# Nanobody variants against a Mesorhizobium DUF982 protein

The starting design is a 124-residue nanobody (VHH) that sits against a largely helical surface of a DUF982 domain-containing protein from an unclassified Mesorhizobium.

Target sequence: MALRWFNPPVPIKTERPGIIRNVNNAETAGEELMKWTKRGPWWDLAVRVCMAVIFDEMEPEEARKAFLAAAKEEGTLVPQ

Starting design: QVQLVESGGGMVQPGGSLRLSCAASGFTFSYTLDAWVRRAPGKGPEWVSTIFTFSGETYYADSVKGRFTISRDNAKNTLYLQMNSLKPEDTALYYCARVRLGLDDSSESDNTYWGQGTQVTVSS

In silico complex, binder last:
């Protein structure tokens, strides 16, 4: 199966100041979530939604929405 | 190439337990998640549980949390699913899957490897 792409990408900060990662698929979103520290209710939901999307239970747009909310919670979302 | 072979399925009464195994062989990717996914008769895939191989962190669907435990034996390259307090709604074909992470490729390359599935039937 191909990666579960979504569009537009969700821009997040990286550990390197000024370097932005544009997250555009559920697999990469899941990977990024595991690096994060706040892990509140939006983080928890995003992990579950990304898994559901990766395994074709939910549409990729749901992962984009959930990941965006979790990125805001973590404080890593780059405003667009 | 990666090959995944599930075993441990069977018939069990409600309230019973089973342990599924998924033996992996072939090339080993350093950065993956391993998962269990099930398909009940006439339904689409339902994600069950994930373990991230680089961190050892685990996560579960709400429907199985507290009853199922995913684990991995790195020495045997084997993924497990311990299923307790089984219910009729757990009846399904259970697949293991390995998903490559950290891919920098935006092409439509296949990143997921699947086993053949093992049947779990929970009925009285």
């Amino acid at each position: 199966m191909a990666l579960r792409w979504f569009n537009p990408p969700v821009p997040i900060k990286t550990e390197r100041p000024g370097i932005i990662r544009n997250v555009n698929n559920a697999e990469t979103a899941g990977e990024e979530l595991m690096k994060w520290t706040k892990r509140g209710p939006w983080w928890d939901l995003a992990v579950r939604v990304c898994m559901a999307v990766i395994f074709d239970e939910m549409e990729p747009e749901e992962a984009r929405k959930a990941f965006l909310a979790a990125a805001k919670e973590e404080g890593t979302l780059v405003p667009q | 190439q990666v090959q995944l072979v599930e075993s441990g399925g069977g018939m069990v009464q409600p309230g019973g337990s089973l342990r599924l195994s998924c033996a992996a062989s072939g090339f080993t990717f350093s950065y993956t998640l391993d998962a269990w996914v099930r398909r009940a008769p006439g339904k689409g895939p339902e994600w069950v549980s994930t373990i991230f191989t680089f961190s050892g962190e685990t996560y579960y669907a709400d429907s199985v949390k507290g009853r199922f435990t995913i684990s991995r034996d790195n020495a045997k390259n084997t993924l497990y699913l311990q299923m307790n307090s089984l219910k009729p709604e757990d009846t399904a074909l259970y697949y293991c899957a390995r998903v490559r992470l950290g891919l920098d490729d935006s092409s439509e390359s296949d990143n997921t490897y699947w086993g053949q599935g093992t049947q779990v039937t929970v009925s009285s």

Numbering runs sequentially along each chain and follows no antibody scheme. All structures and effects described here are computed predictions, judged at the interface, and none is measured.

The binder's Ala35, Val37, Trp47, Ala97, Val99 and Trp114 gather around target Phe55, while its Leu33, Trp47 and Thr50 meet target Met51. CDR2 covers target Met34 and forms a salt bridge with target Arg39. CDR1 and CDR3 both hydrogen-bond to target Glu31, and CDR3 also reaches the target's N-terminus. Each mutant is built on the baseline, the best design so far, and compared with it.

## 1. Glutamate 108 to alanine

For glutamate 108 to alanine, the model expects binding to hold. This CDR3 glutamate has no stable partner, and the alanine only grazes target Ala2, so the side chain seems to matter little. The change is not kept.

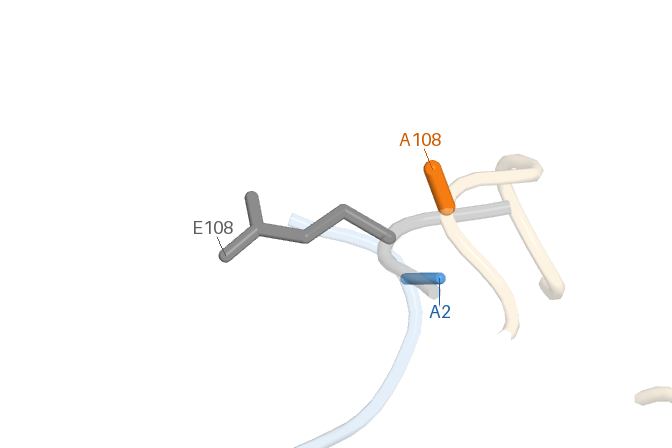
Glutamate 108 to alanine near target Ala2, with the old side chain gray, the new one orange and the target blue. In every panel, a dashed line is a polar contact in that particular model; the text follows the consensus of the predictions, so the two can differ.

## 2. Glycine 102 to threonine

When glycine 102 is changed to threonine, the predicted complex is much weaker. In CDR3, Gly102 hydrogen-bonds to target Glu31 through its backbone. The mutant cannot be placed reliably, perhaps because a side chain that branches next to the backbone distorts the loop. Glycine stays.

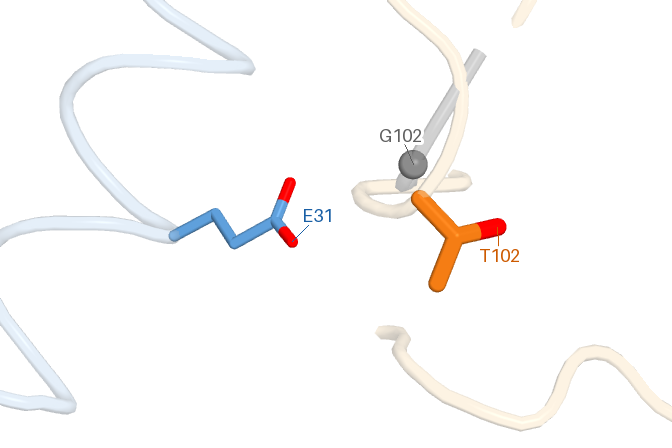
Glycine 102 to threonine, with target Glu31.

## 3. Glycine 102 to arginine

Carrying glycine 102 to arginine, the modelled complex appears about as stable as the baseline. Arginine trades the backbone hydrogen bond for packing and a salt bridge with target Glu31, which may offset the cost of its bulk. Binder Phe52 gains contact with target Met51, and binder Glu57 replaces Phe54 against target Met34. The baseline is unchanged.

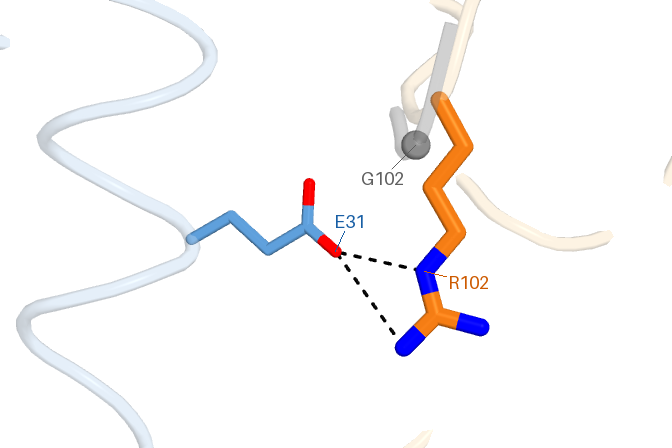
Glycine 102 to arginine, with target Glu31.

## 4. Threonine 50 to isoleucine

Applied to this binder, threonine 50 to isoleucine is predicted to be detrimental to binding. Thr50 in CDR2 rests against target Met51, and the mutant has no dependable pose. Although isoleucine suits methionine chemically, it may be too large for the space. Threonine is retained.

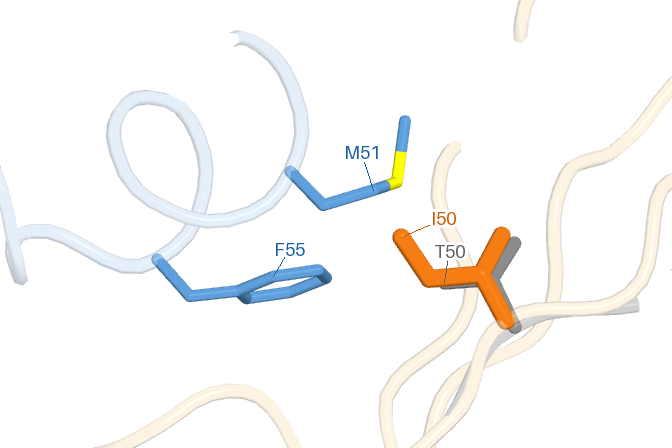
Threonine 50 to isoleucine, overlaid on the earlier pose, with target Met51 and Phe55.

## 5. Alanine 35 to leucine and phenylalanine 54 to proline

Swapping alanine 35 to leucine and phenylalanine 54 to proline is expected to leave a far weaker binder. Ala35 in CDR1 touches target Phe55, and Phe54 in CDR2 touches target Met34. No convincing complex emerges for the pair, which is dropped. Leucine could crowd the target ring or proline could bend CDR2, but their effects cannot be separated.

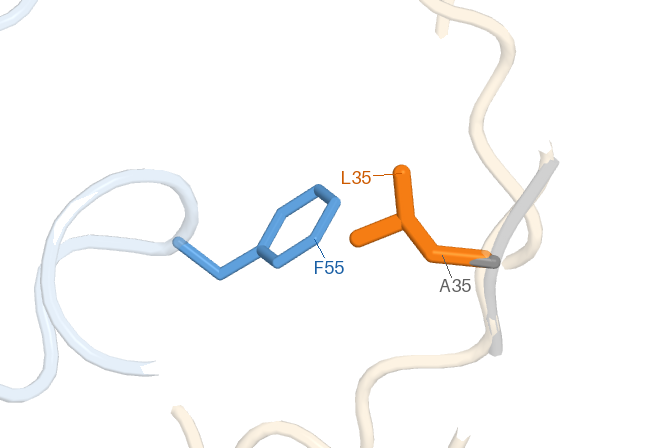
Alanine 35 to leucine, overlaid on the earlier pose, with target Phe55.

## 6. Leucine 33 to valine

For leucine 33 to valine, the model expects binding to fall sharply. Leu33 in CDR1 lies against target Met51, whereas the mutant's placement is uncertain. Valine is also hydrophobic but shorter and differently branched, which suggests that shape matters here. Leucine stays.

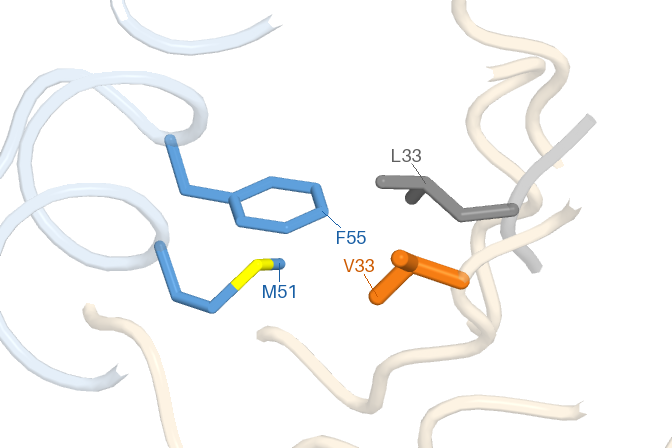
Leucine 33 to valine, with target Met51 and Phe55.

## 7. Glutamate 57 to leucine

When glutamate 57 to leucine is introduced, the predicted complex is much weaker. The binder's Glu57, in CDR2, forms a salt bridge with target Arg39. Leucine cannot pair with that charge, a plausible reason why the model finds no trustworthy arrangement. The change is discarded.

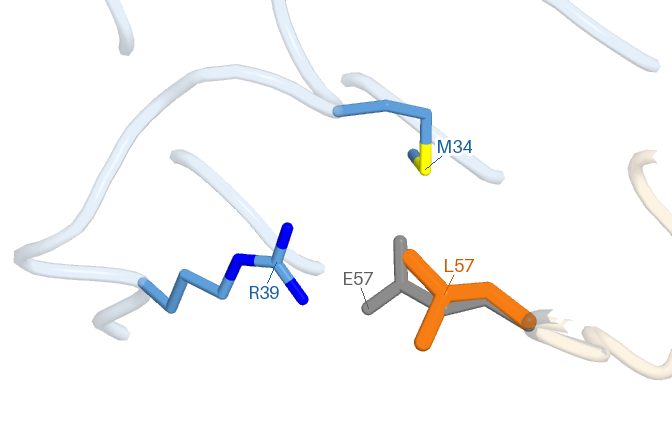
Glutamate 57 to leucine, overlaid on the earlier pose, with target Met34 and Arg39.

## 8. Leucine 33 to phenylalanine

Carrying leucine 33 to phenylalanine, the modelled complex appears less stable than the baseline. The pose is too uncertain to show new contacts, but a rigid ring may fit poorly where leucine meets target Met51. With both a smaller and a larger replacement faring worse, leucine remains.

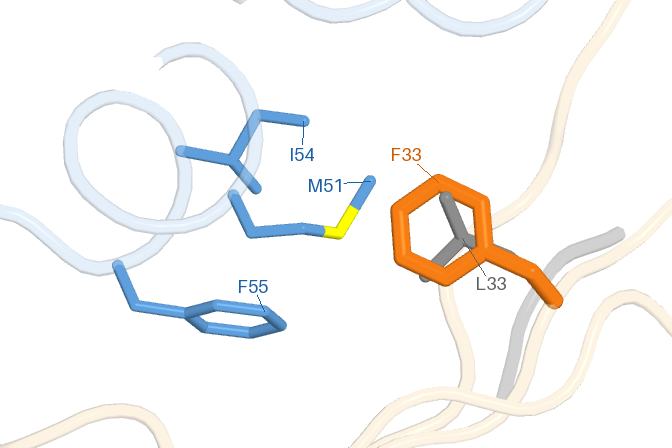
Leucine 33 to phenylalanine, with target Met51, Ile54 and Phe55.

## 9. Aspartate 110 to serine

Aspartate 110 to serine is predicted to be beneficial for binding. Either residue at this CDR3 position hydrogen-bonds to the backbone of target Met1, and in the mutant binder Leu33 also reaches target Phe55. A small neutral hydroxyl may make the bond without the cost of pulling water off a carboxylate. This mutant becomes the baseline.

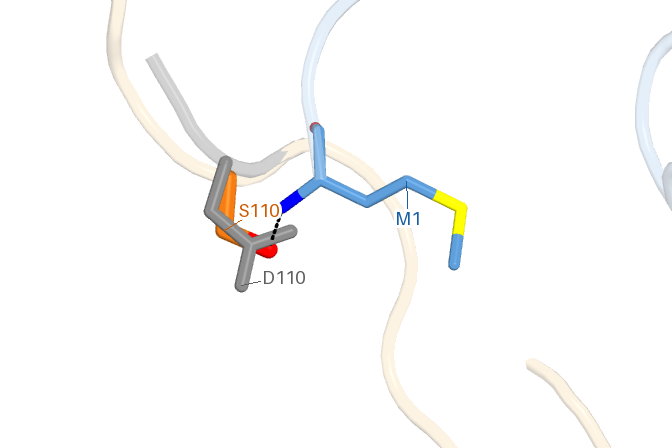
Aspartate 110 to serine, with target Met1.

## 10. Tyrosine 31 to phenylalanine and glycine 102 to serine

Swapping tyrosine 31 to phenylalanine and glycine 102 to serine is expected to leave a much weaker binder. Both original residues hydrogen-bond to target Glu31, and the mutant has no reliable pose. Phenylalanine removes a hydroxyl from CDR1 and serine may shift the CDR3 backbone, so either or both could be responsible. Neither is kept.

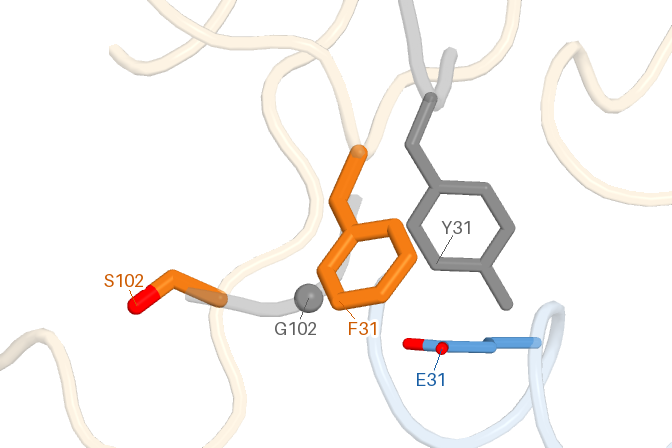
Tyrosine 31 to phenylalanine and glycine 102 to serine, with target Glu31.

## 11. Tyrosine 31 to lysine and phenylalanine 54 to tyrosine

For tyrosine 31 to lysine with phenylalanine 54 to tyrosine, the model expects binding to rise. Tyr31's hydrogen bond and packing with target Glu31 disappear, as does Phe54's contact with target Met34, and both new residues merely brush target Glu31. These contacts do not explain the gain, though a positive charge near glutamate may help. Both changes enter the baseline, and neither can be credited alone.

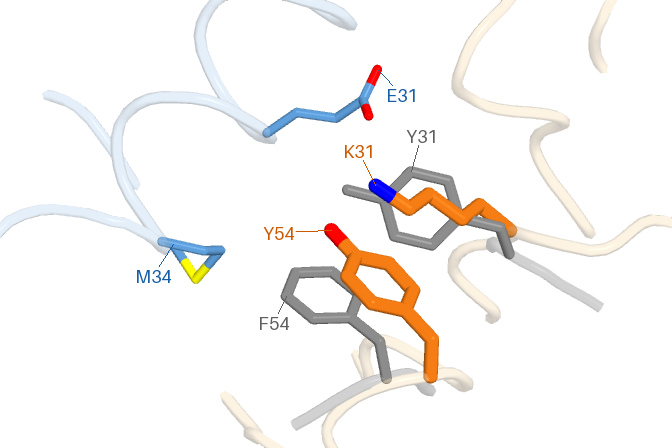
Tyrosine 31 to lysine and phenylalanine 54 to tyrosine, with target Glu31 and Met34.

## 12. Leucine 101 to asparagine

When leucine 101 is changed to asparagine, the predicted complex is far weaker. Leu101 in CDR3 only skims target Glu27 and Glu31, whereas asparagine hydrogen-bonds to target Thr28. Binder Phe52 and Tyr59 also gain contacts, but binder Leu33 leaves target Met51 and Phe55, and binder Trp47 leaves target Arg48. The new bond seems to come at the expense of central packing, and leucine stays.

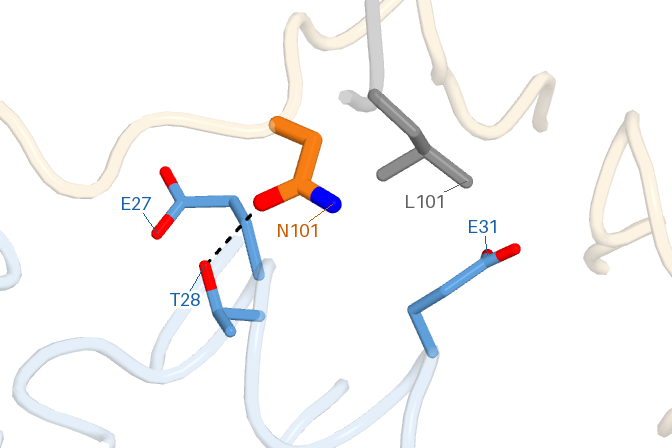
Leucine 101 to asparagine, with target Glu27, Thr28 and Glu31.

## 13. Alanine 97 to threonine

Carrying alanine 97 to threonine, the modelled complex appears less stable than the baseline. Both residues touch target Phe55 from the base of CDR3, so the contacts alone give no explanation. Added bulk or a hydroxyl may be unwelcome beside the ring. Alanine is retained.

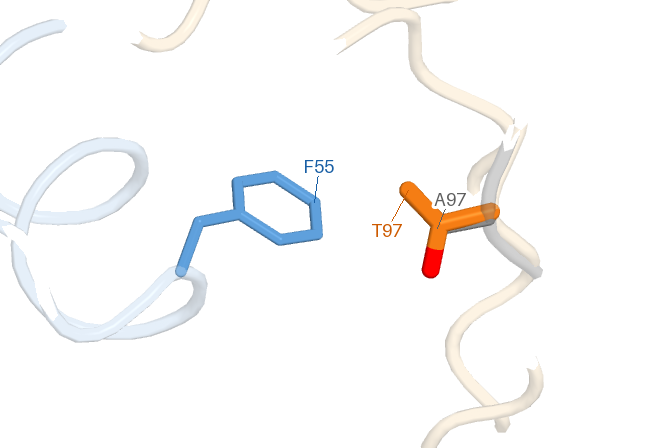
Alanine 97 to threonine, with target Phe55.

## 14. Leucine 33 to phenylalanine

Applied to the current baseline, leucine 33 to phenylalanine is predicted to be strongly detrimental to binding. Leu33 now contacts both Met51 and Phe55 of the target, and the mutant again cannot be positioned with confidence. The penalty is larger than in mutant 8, possibly because there is a closer fit to disturb. The baseline stands.

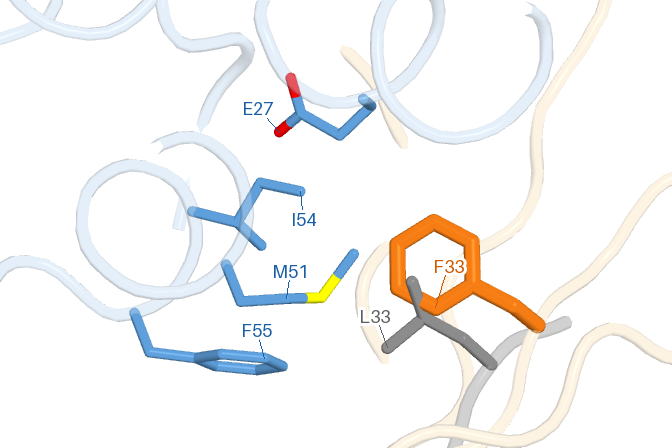
Leucine 33 to phenylalanine, with target Glu27, Met51, Ile54 and Phe55.

## 15. Glutamate 57 to tyrosine

Swapping glutamate 57 to tyrosine is expected to leave a weaker binder. The ring lies against target Met34 and Arg39, but the salt bridge to that arginine is gone. Together with mutant 7, this suggests that uncharged bulk does not make up for the charge pair. Glutamate stays.

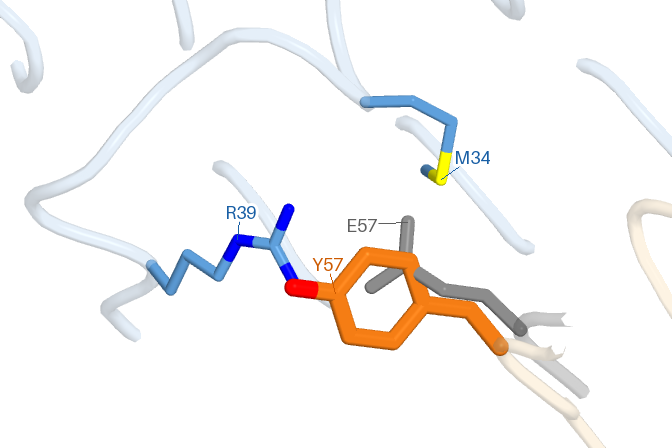
Glutamate 57 to tyrosine, with target Met34 and Arg39.

## 16. Serine 55 to asparagine

For serine 55 to asparagine, the model expects binding to rise. The binder's Ser55, in CDR2, makes no lasting contact, and asparagine just reaches target Met34. So light a touch hardly accounts for the gain, and an effect on loop shape is possible. The change is carried forward.

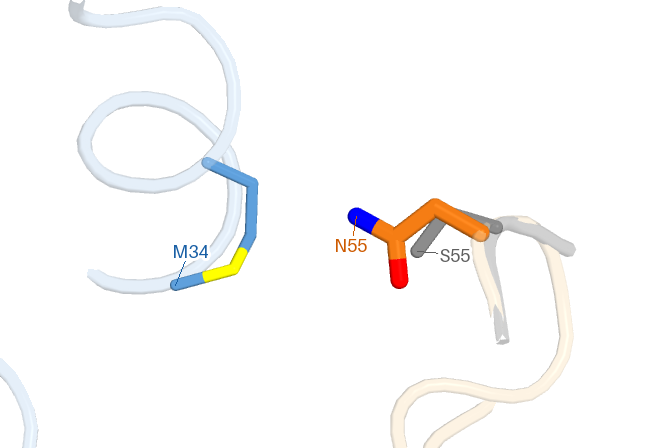
Serine 55 to asparagine, with target Met34.

## 17. Serine 109 to glycine

When serine 109 to glycine is introduced, the predicted complex is tighter. Ser109 in CDR3 has no consistent partner, while glycine comes faintly into contact with target Met1, and binder Leu101 loses its packing against target Glu31. The contacts leave the gain unexplained, although glycine's flexibility may help the loop settle. This mutant becomes the baseline.

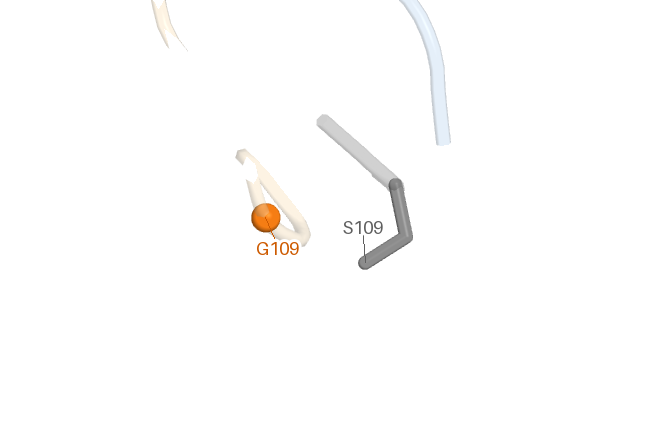
Serine 109 to glycine, with the old binder overlaid on the new pose and no target residue near enough to draw.

## 18. Leucine 101 to arginine

Carrying leucine 101 to arginine, the modelled complex appears less stable than the baseline. Arginine presses against target Glu27 and Thr28 without forming a salt bridge, and binder Phe52 and Tyr54 gain packing. However, the baseline's salt bridge from binder Lys31 to target Glu31 breaks, and binder Leu33 and Trp47 lose target Phe55 and Arg48, respectively. As with asparagine, a polar residue here appears to draw the binder off more valuable contacts. Leucine remains.

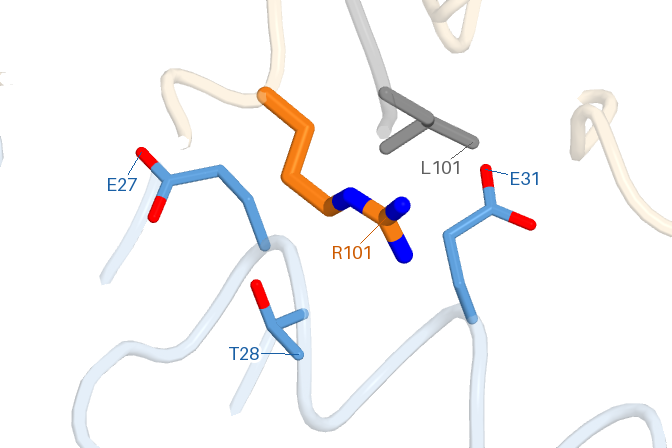
Leucine 101 to arginine, with target Glu27, Thr28 and Glu31.

## The best design

Mutant 17 is the best overall and is predicted to bind far better than the starting design, with a confidently modelled interface. It combines tyrosine 31 to lysine, phenylalanine 54 to tyrosine, serine 55 to asparagine, serine 109 to glycine and aspartate 110 to serine.

Final sequence: QVQLVESGGGMVQPGGSLRLSCAASGFTFSKTLDAWVRRAPGKGPEWVSTIFTYNGETYYADSVKGRFTISRDNAKNTLYLQMNSLKPEDTALYYCARVRLGLDDSSEGSNTYWGQGTQVTVSS

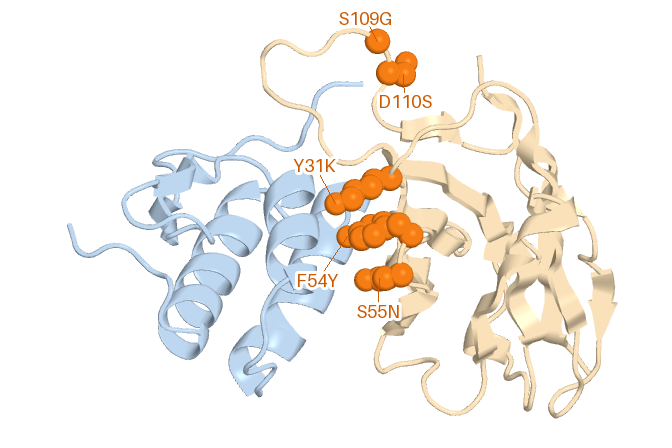
The whole final complex, with the target pale blue, the binder pale orange and the side chains that differ from the start as orange spheres.

## What this target wants from a binder

The predictions favor a closely fitted, mostly hydrophobic cradle for target Met51 and Phe55. On the binder, that means leucine at 33 and compact residues at 50 and 97, supported by Ala35, Val99 and the framework's Val37, Trp47 and Trp114.

Around this core, they favor complementary charge and hydrogen bonding. Binder Glu57 pairs with target Arg39, while target Glu31 is met by the backbone of binder Gly102, where arginine is also tolerated, and by Lys31, whose benefit is seen only together with Tyr54. At the edges, the preferred binder residues are Asn55 near target Met34 and the small, neutral Gly109 and Ser110 near the target's N-terminus.

The predictions argue against resizing binder Leu33, enlarging Thr50 or Ala97, removing the charge at 57, or placing threonine at 102. They also disfavor asparagine or arginine at 101, where new contacts at the rim come with lost packing in the core.